A lysine on one helix of the target, the lactose-specific IIa component of a Lactobacillales PTS system, met all three heavy-chain CDRs of the starting antibody Fv. Nothing here was measured: every structure and every effect on binding is a computed prediction.

Target: MELGISRDQLTTISMNVILHAGNARDLNMSALDMLAKSDKDYDEIKRKMDSARKEINQAHKLQTDMIQLEANDKEVPFSVLFIHAQDTLMTITSEVMMTEKIVTILKNLEE

Starting design: VH: QVQLVQSGAEVKKPGASVKVSCKAFGYTFTKDDIHWVRQAPGQGLEWVGWIDPDKIYTNYAQKFQGRVTMTRDTSISTAYMELSRLRSDDTAVYYCARLNLYLPALDIWGQGTMVTVSS VL: DIQMTQSPSSVSASVGDRVTIACRASESIRPWVNWYQQRPGKAPQLLIYAAKNLQSGVPSRFSGSGSGTDFTLTINSLQPEDFATYYCQQTSSLSSTFGGGTKLEIK

Predicted complex (target, then binder):
Amino acid sequence: MELGISRDQLTTISMNVILHAGNARDLNMSALDMLAKSDKDYDEIKRKMDSARKEINQAHKLQTDMIQLEANDKEVPFSVLFIHAQDTLMTITSEVMMTEKIVTILKNLEE
Amino acid sequence: QVQLVQSGAEVKKPGASVKVSCKAFGYTFTKDDIHWVRQAPGQGLEWVGWIDPDKIYTNYAQKFQGRVTMTRDTSISTAYMELSRLRSDDTAVYYCARLNLYLPALDIWGQGTMVTVSS
Amino acid sequence: DIQMTQSPSSVSASVGDRVTIACRASESIRPWVNWYQQRPGKAPQLLIYAAKNLQSGVPSRFSGSGSGTDFTLTINSLQPEDFATYYCQQTSSLSSTFGGGTKLEIK
């Protein structure tokens, strides 16, 4: 199998995924803090959630590219850091999805 | 060859709008954000904003919020920046640049589009 | 927004000199700092990404270092083609920002 990416490049990609995942978590937690207030600014909450989704999308593109390298018979080295980065991304993606559902439920209850 | 090619120079009156295009060649247009950066004569680089051509997310610098709109047409691999209510201090060279997702950095820049705003 | 403070604003140097340009972020951004070179009348070009990595085709006399909030670009043994303006940029945030620039002039 031909090498598709170096270990140094994969480390940089993994750190990039972790950055985006962390930024998404910060935005999502900020949105949850706003939801916990009695006077909610749903327009600002939506802006934060859109930014969180953008951060997740950046990380997801990197992950998809690694999958495509292997699908094209290119070697992606085994990396515990990359596995951790993917786990972090999936966890934060689930948190964002749940927060989006909480926003919908609260808006419906307030109508 | 990976490159970004911008539309030609523009001369505008105060109060008008300008729309600058940025056509991408040699890479998958939807993979990387397009950033817009301007430079007034004799001045430094000023970040205007970016567009994600895949999901149509945008983010604009506070200074331009409400005056700038970034769009794209994926069928012709082209990004656009429109700046409205022009004033003389909007006179600048406007660059588009690709944010290479892997680096991440602006690794490919367009040639720049001079926008002159004068009465 | 994360502010990038670049210093000095200009520097005069001779061919063969060593020059160091500094960039300070208003909050920790390690390592998401890029450096660009802009020659007069030209678009900027990427030199260094993620604080220390040279872009393809960039001579080894260029180097980047730093962590947290303080970053430097060093040019060893200046060549005539290195007289240009240099910019740092942070990409840690979705709202990117540039430093004010450092003009490197021939003494």

Binder residues are marked HC (heavy chain) or LC (light chain) and numbered sequentially along each chain; unmarked residues belong to the target.

That lysine, K61, formed a salt bridge with HC D52, hydrogen-bonded to the CDR-H1 backbone and lay against HC L101. One helical turn away, D65 engaged HC K31 and HC Y102, while LC W32 covered M15, N16 and L19. Each variant was built from the best design so far, called the reference, and compared with it.

## Variant 1: LC 31 and 32

Together, LC P31->L and LC W32->F were predicted to strengthen binding. Both CDR-L1 positions lost steady contact with M15, although the phenylalanine stayed against N16 and L19, and LC R30 now reached L19. These contacts did not readily explain the gain, and neither replacement could be credited alone. The variant became the reference.

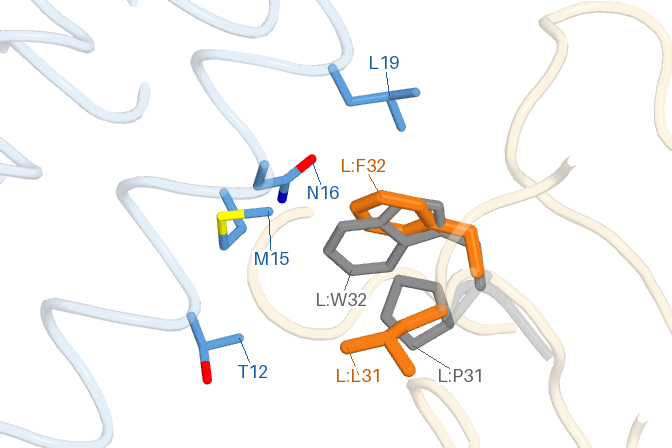
LC W32->F and LC P31->L are shown with old side chains in gray, new ones in orange, and target T12, M15, N16 and L19 in blue. Only one of the repeated predictions is pictured each time, with dashes for its possible hydrogen bonds; the discussion ignores those that don't recur across predictions.

## Variant 2: LC 30

With LC R30->F, predicted binding was essentially unchanged. The arginine had rested on L19, whereas the phenylalanine rested on M15, plausibly an even trade between hydrophobic neighbors. The reference kept its arginine.

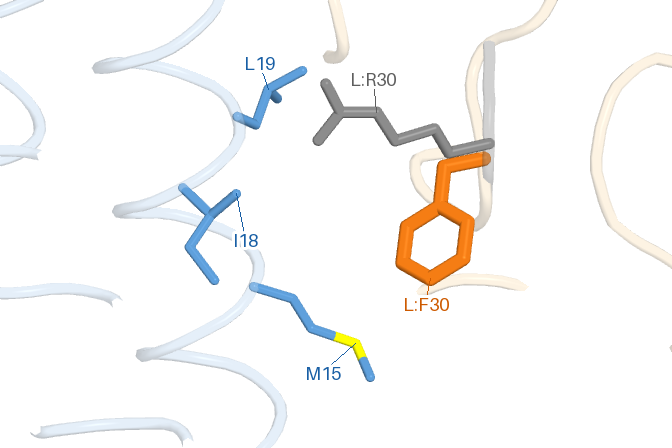
LC R30->F is shown beside target M15, I18 and L19.

## Variant 3: HC 101 and LC 94

The combination of HC L101->S and LC L94->Y greatly underperformed in silico and was dropped. In CDR-H3, serine kept the backbone hydrogen bond to N16 but lost leucine's packing against Q58, K61 and L62. In CDR-L3, tyrosine kept E55 and exchanged S51 and K54 for L27. Either the uncovered surface or the bulkier ring could have been responsible.

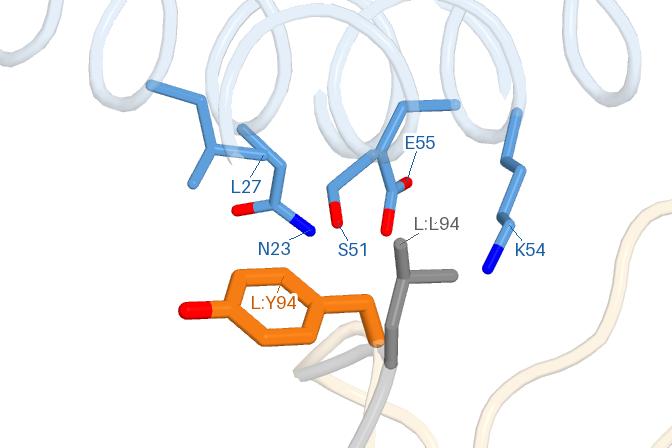
LC L94->Y is shown with target N23, L27, S51, K54 and E55.

## Variant 4: HC 101

HC L101->Y left predicted binding about the same, and leucine stayed. Tyrosine preserved the N16 backbone bond and the packing against K61 and L62, giving up Q58 while hydrogen-bonding to D65. The position appeared to have room for a ring, though loss of the salt bridge between HC D52 and K61 may have offset the new bond.

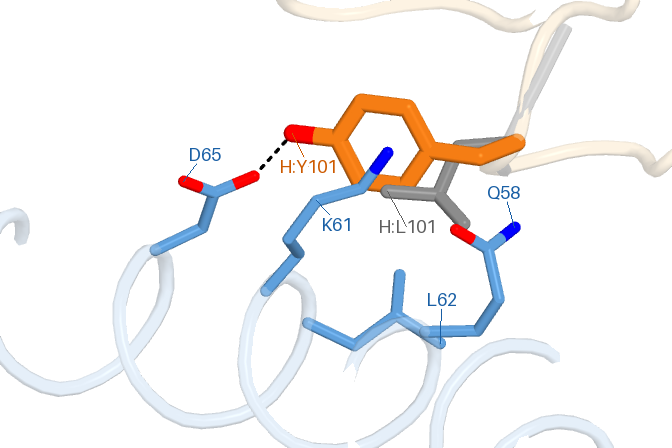
HC L101->Y is shown with target Q58, K61, L62 and D65.

## Variant 5: HC 101 and 102

A variant carrying HC L101->T and HC Y102->V was predicted to bind more weakly and was set aside. Both smaller side chains still touched L62, but threonine lost Q58 and K61, and valine lost I13 and the hydrogen bond to D65. Short, beta-branched residues probably could not reach across this surface as their predecessors had.

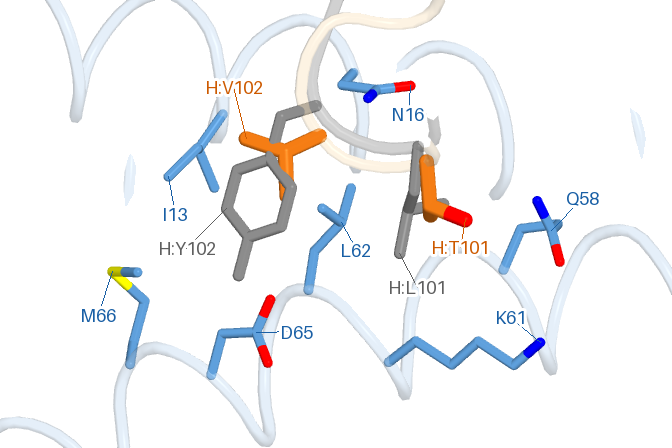
HC L101->T and HC Y102->V are shown among target I13, N16, Q58, K61, L62, D65 and M66.

## Variant 6: HC 52

HC D52->S performed much like the reference in silico and was not adopted. The CDR-H2 aspartate had formed salt bridges with K54 and K61, while serine made no lasting contact. HC D33 switched from K54 to K61 and bonded to Q58, suggesting that a nearby acid could partly take over the job.

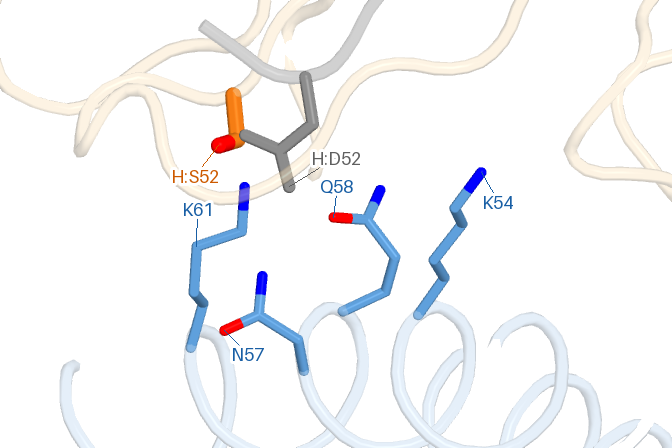
HC D52->S is shown near target K54, N57, Q58 and K61.

## Variant 7: HC 54 and LC 32

Predicted binding was improved by HC D54->N combined with LC F32->W. The restored tryptophan added T12 and M15 to phenylalanine's contacts with N16 and L19. HC D54 had only grazed K61, and asparagine found no stable partner. Meanwhile HC D33 and HC D52 lost their salt bridges to K54, leaving both paired with K61. The broader indole surface was a plausible contributor, but its effect could not be separated from the removal of a charge. Both replacements entered the reference.

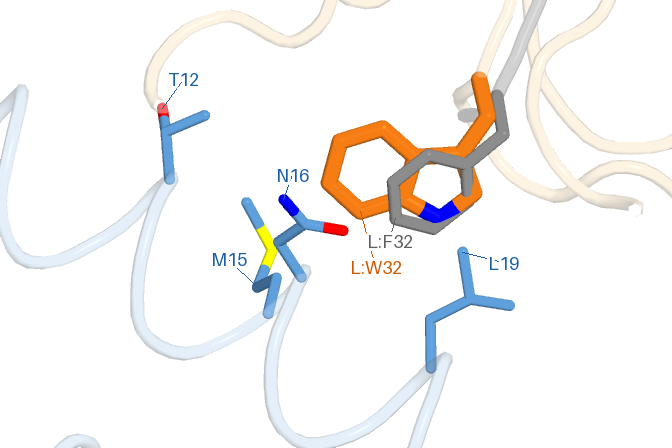
LC F32->W is shown against target T12, M15, N16 and L19.

## Variant 8: HC 52

HC D52->W was expected to reduce affinity sharply and was rejected. Tryptophan lay against K54 and N57 but could not reproduce aspartate's hydrogen bond to N57 or salt bridge to K61. The salt bridges from HC K31 to D65 and from HC D33 to K61 also disappeared. Since serine had been tolerated in the previous reference, excess bulk was a likelier cause than lost charge alone.

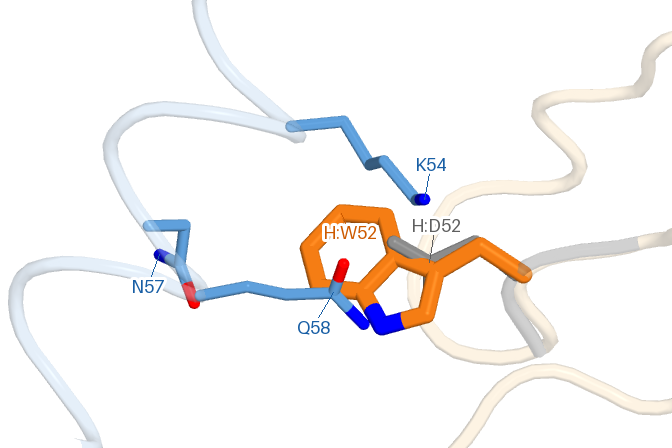
HC D52->W is shown with target K54, N57 and Q58, with the old binder overlaid on the new pose.

## Variant 9: HC 101 and LC 32

Pairing HC L101->S with LC W32->F was predicted to weaken binding, so the reference stood. Serine retained the N16 backbone bond but no longer reached K61 or L62, and phenylalanine lost T12. Both replacements shrank the contact surface, and either may have contributed.

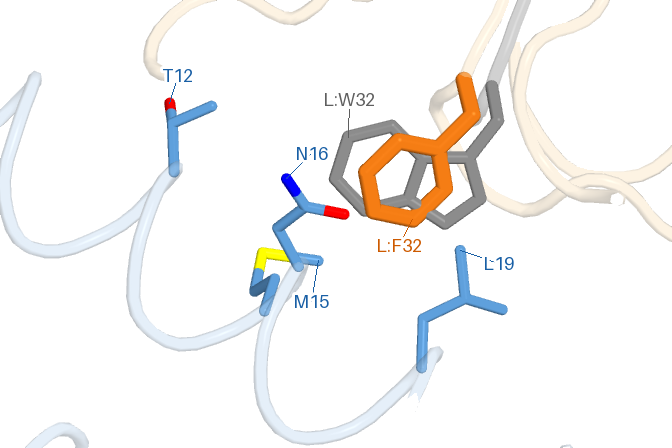
LC W32->F is shown beside target T12, M15, N16 and L19.

## Variant 10: HC 101 and LC 92

With HC L101->I and LC S92->M, predicted binding was greatly reduced, and neither was kept. Isoleucine held L62 but lost K61. Methionine preserved the backbone bond to N23 and added packing against L19. Such modest contact changes did not account for so large a drop; beta-branching in CDR-H3 or crowding in CDR-L3 remained possibilities.

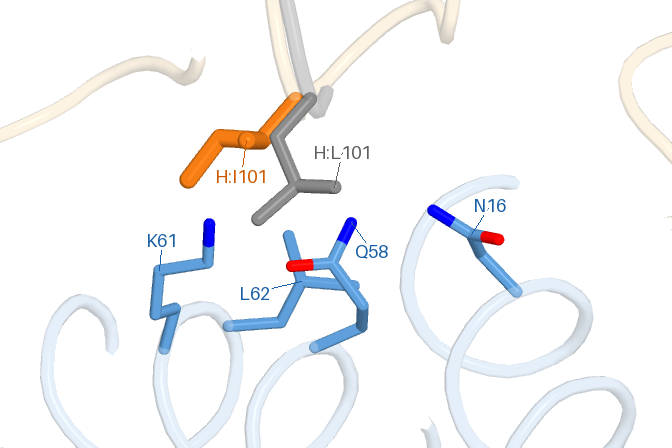
HC L101->I is shown with target N16, Q58, K61 and L62.

## Variant 11: HC 57 and LC 92

HC Y57->H together with LC S92->Y underperformed by a wide margin in silico and was discarded. Histidine hydrogen-bonded to N57 but gave up tyrosine's packing against K54. The new LC tyrosine touched L19 and lost the backbone bond to N23. A large side chain can shift its own backbone, which may have happened here, although the cost could not be assigned to one replacement.

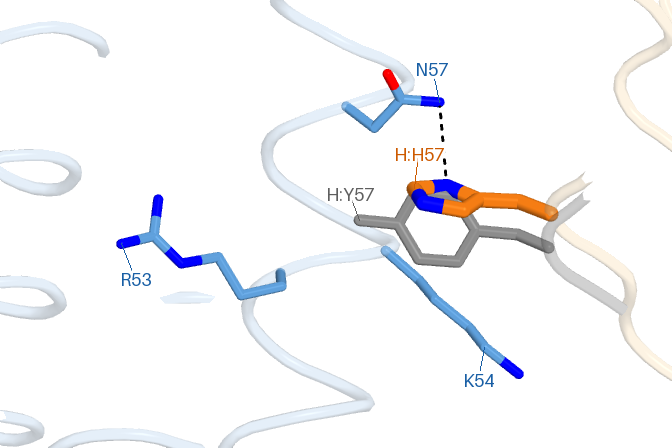
HC Y57->H is shown near target R53, K54 and N57.

## Variant 12: HC 102 and LC 92

The replacements HC Y102->L and LC S92->K were jointly expected to reduce affinity. Tyrosine had spanned I13, L62, D65 and M66 and hydrogen-bonded to D65, whereas leucine reached only I13. The lysine kept the N23 backbone bond, so the contacts pointed toward the missing phenol ring without proving it the cause. The reference was retained.

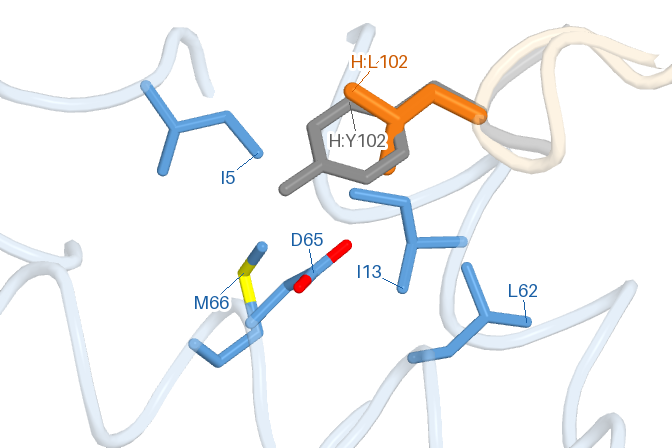
HC Y102->L is shown among target I5, I13, L62, D65 and M66.

## Variant 13: HC 101

The HC L101->K variant was predicted to bind more tightly. Lysine packed against K61 and L62 as leucine had and added a salt bridge to D65, although the N16 backbone bond was lost. Its long aliphatic stem probably stood in for leucine while delivering a positive charge to the acid. This variant became the reference.

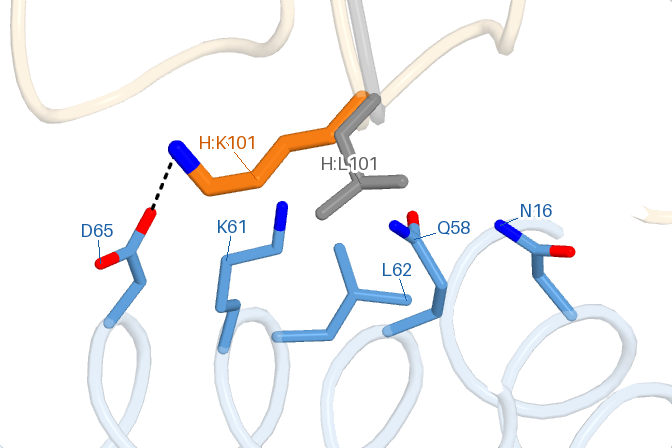
HC L101->K is shown with target N16, Q58, K61, L62 and D65.

## Variant 14: HC 104 and LC 32

Combining HC P104->Q with LC W32->S was predicted to weaken binding severely, and the pair was dropped. Proline had only brushed N16, while glutamine packed against it and hydrogen-bonded to H20. Serine, however, reduced tryptophan's coverage of T12, M15, N16 and L19 to a faint touch on L19. The lost aromatic surface probably outweighed any polar gain.

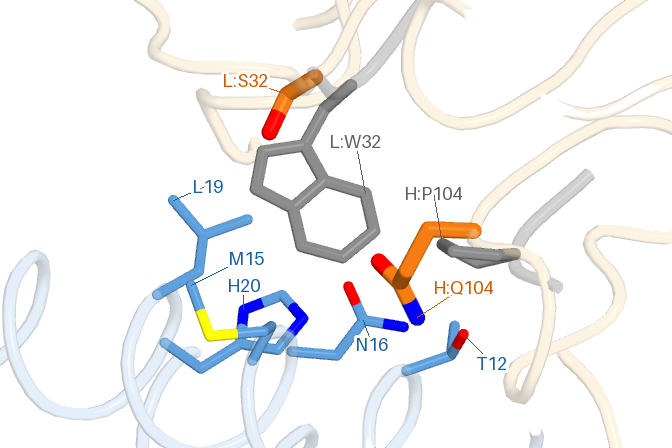
LC W32->S and HC P104->Q are shown with target T12, M15, N16, L19 and H20.

## Variant 15: HC 57 and 102

Predicted binding was reduced by HC Y57->H with HC Y102->V, and neither was carried forward. This time histidine preserved the packing against both K54 and N57. Valine kept I13 but lost L62, M66 and the bond to D65, making HC 102 the likelier source of the decline.

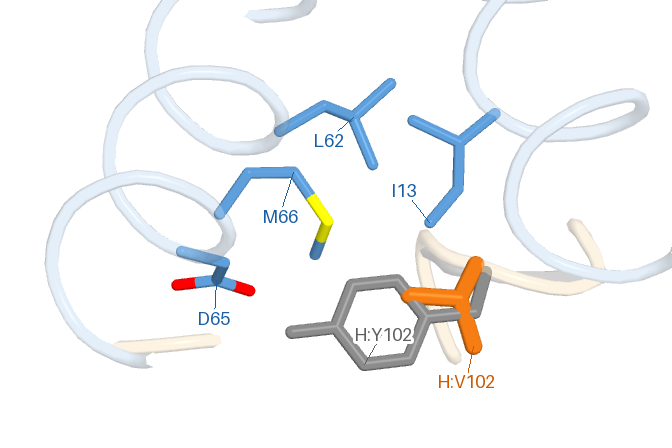
HC Y102->V is shown beside target I13, L62, D65 and M66.

## Variant 16: HC 101

On its own, HC K101->S underperformed in silico, so lysine remained. Serine recovered the N16 backbone bond but lost the D65 salt bridge and the packing against K61 and L62. This single replacement suggested that the side-chain contacts were worth more than the backbone bond.

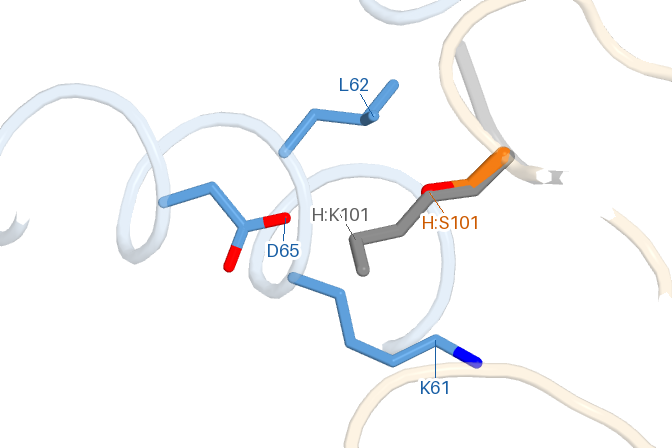
HC K101->S is shown with target K61, L62 and D65.

## Variant 17: HC 31 and 33

With HC K31->L and HC D33->P, the Fv was predicted to bind far more weakly. Leucine lost the salt bridge to D65 and found no steady substitute. Proline lost the salt bridge to K61 and the hydrogen bond to Q58, which it merely skimmed. Removing these complementary charges probably hurt, and proline may also have distorted CDR-H1. The reference stayed as it was.

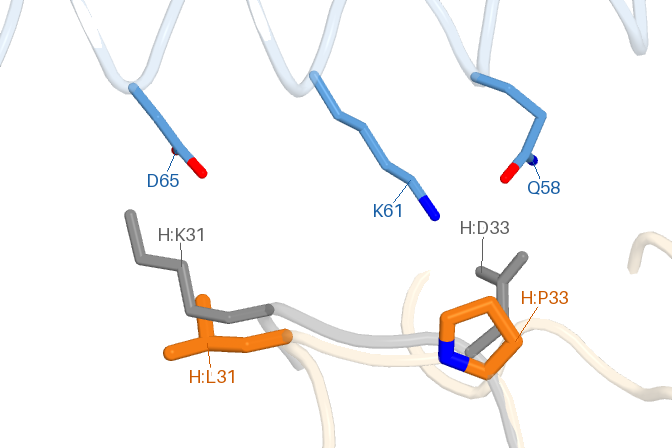
HC K31->L and HC D33->P are shown near target Q58, K61 and D65.

## The final design and the target's preferences

The best design was variant 13, predicted to bind far more tightly than the start, with a confidently modelled interface. It differed from the start by LC P31->L, HC D54->N and HC L101->K. In its model, LC L31 rested against M15 beside the restored LC W32.

Final design: VH: QVQLVQSGAEVKKPGASVKVSCKAFGYTFTKDDIHWVRQAPGQGLEWVGWIDPNKIYTNYAQKFQGRVTMTRDTSISTAYMELSRLRSDDTAVYYCARLNKYLPALDIWGQGTMVTVSS VL: DIQMTQSPSSVSASVGDRVTIACRASESIRLWVNWYQQRPGKAPQLLIYAAKNLQSGVPSRFSGSGSGTDFTLTINSLQPEDFATYYCQQTSSLSSTFGGGTKLEIK

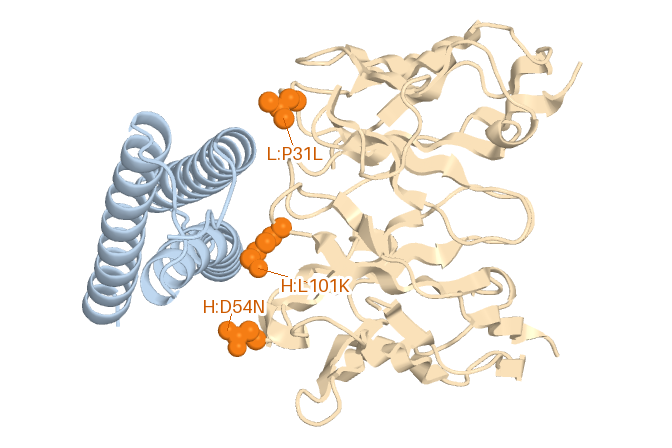
The final complex is shown with the target in pale blue, the binder in pale orange, and side chains that differ from the start as orange spheres.

The predictions favored side chains that combined packing with polar bonds around L62 and D65: a long, positive lysine at HC 101 and a tyrosine at HC 102 that also reached I13 and M66. Complementary charges flanked them, with HC K31 facing D65, and HC D33 and HC D52 facing K61. The favored design also spread LC W32 over M15, N16 and L19, set HC W50, HC Y57 and LC L94 against K54, and kept a small serine at LC 92 with its backbone bonded to N23.

Single replacements argued against tryptophan at HC 52 and serine at HC 101. Paired replacements argued, less conclusively, against shortening HC 102, beta-branching at HC 101, serine at LC 32, enlarging LC 92 or LC 94, and stripping the charges from HC 31 and HC 33.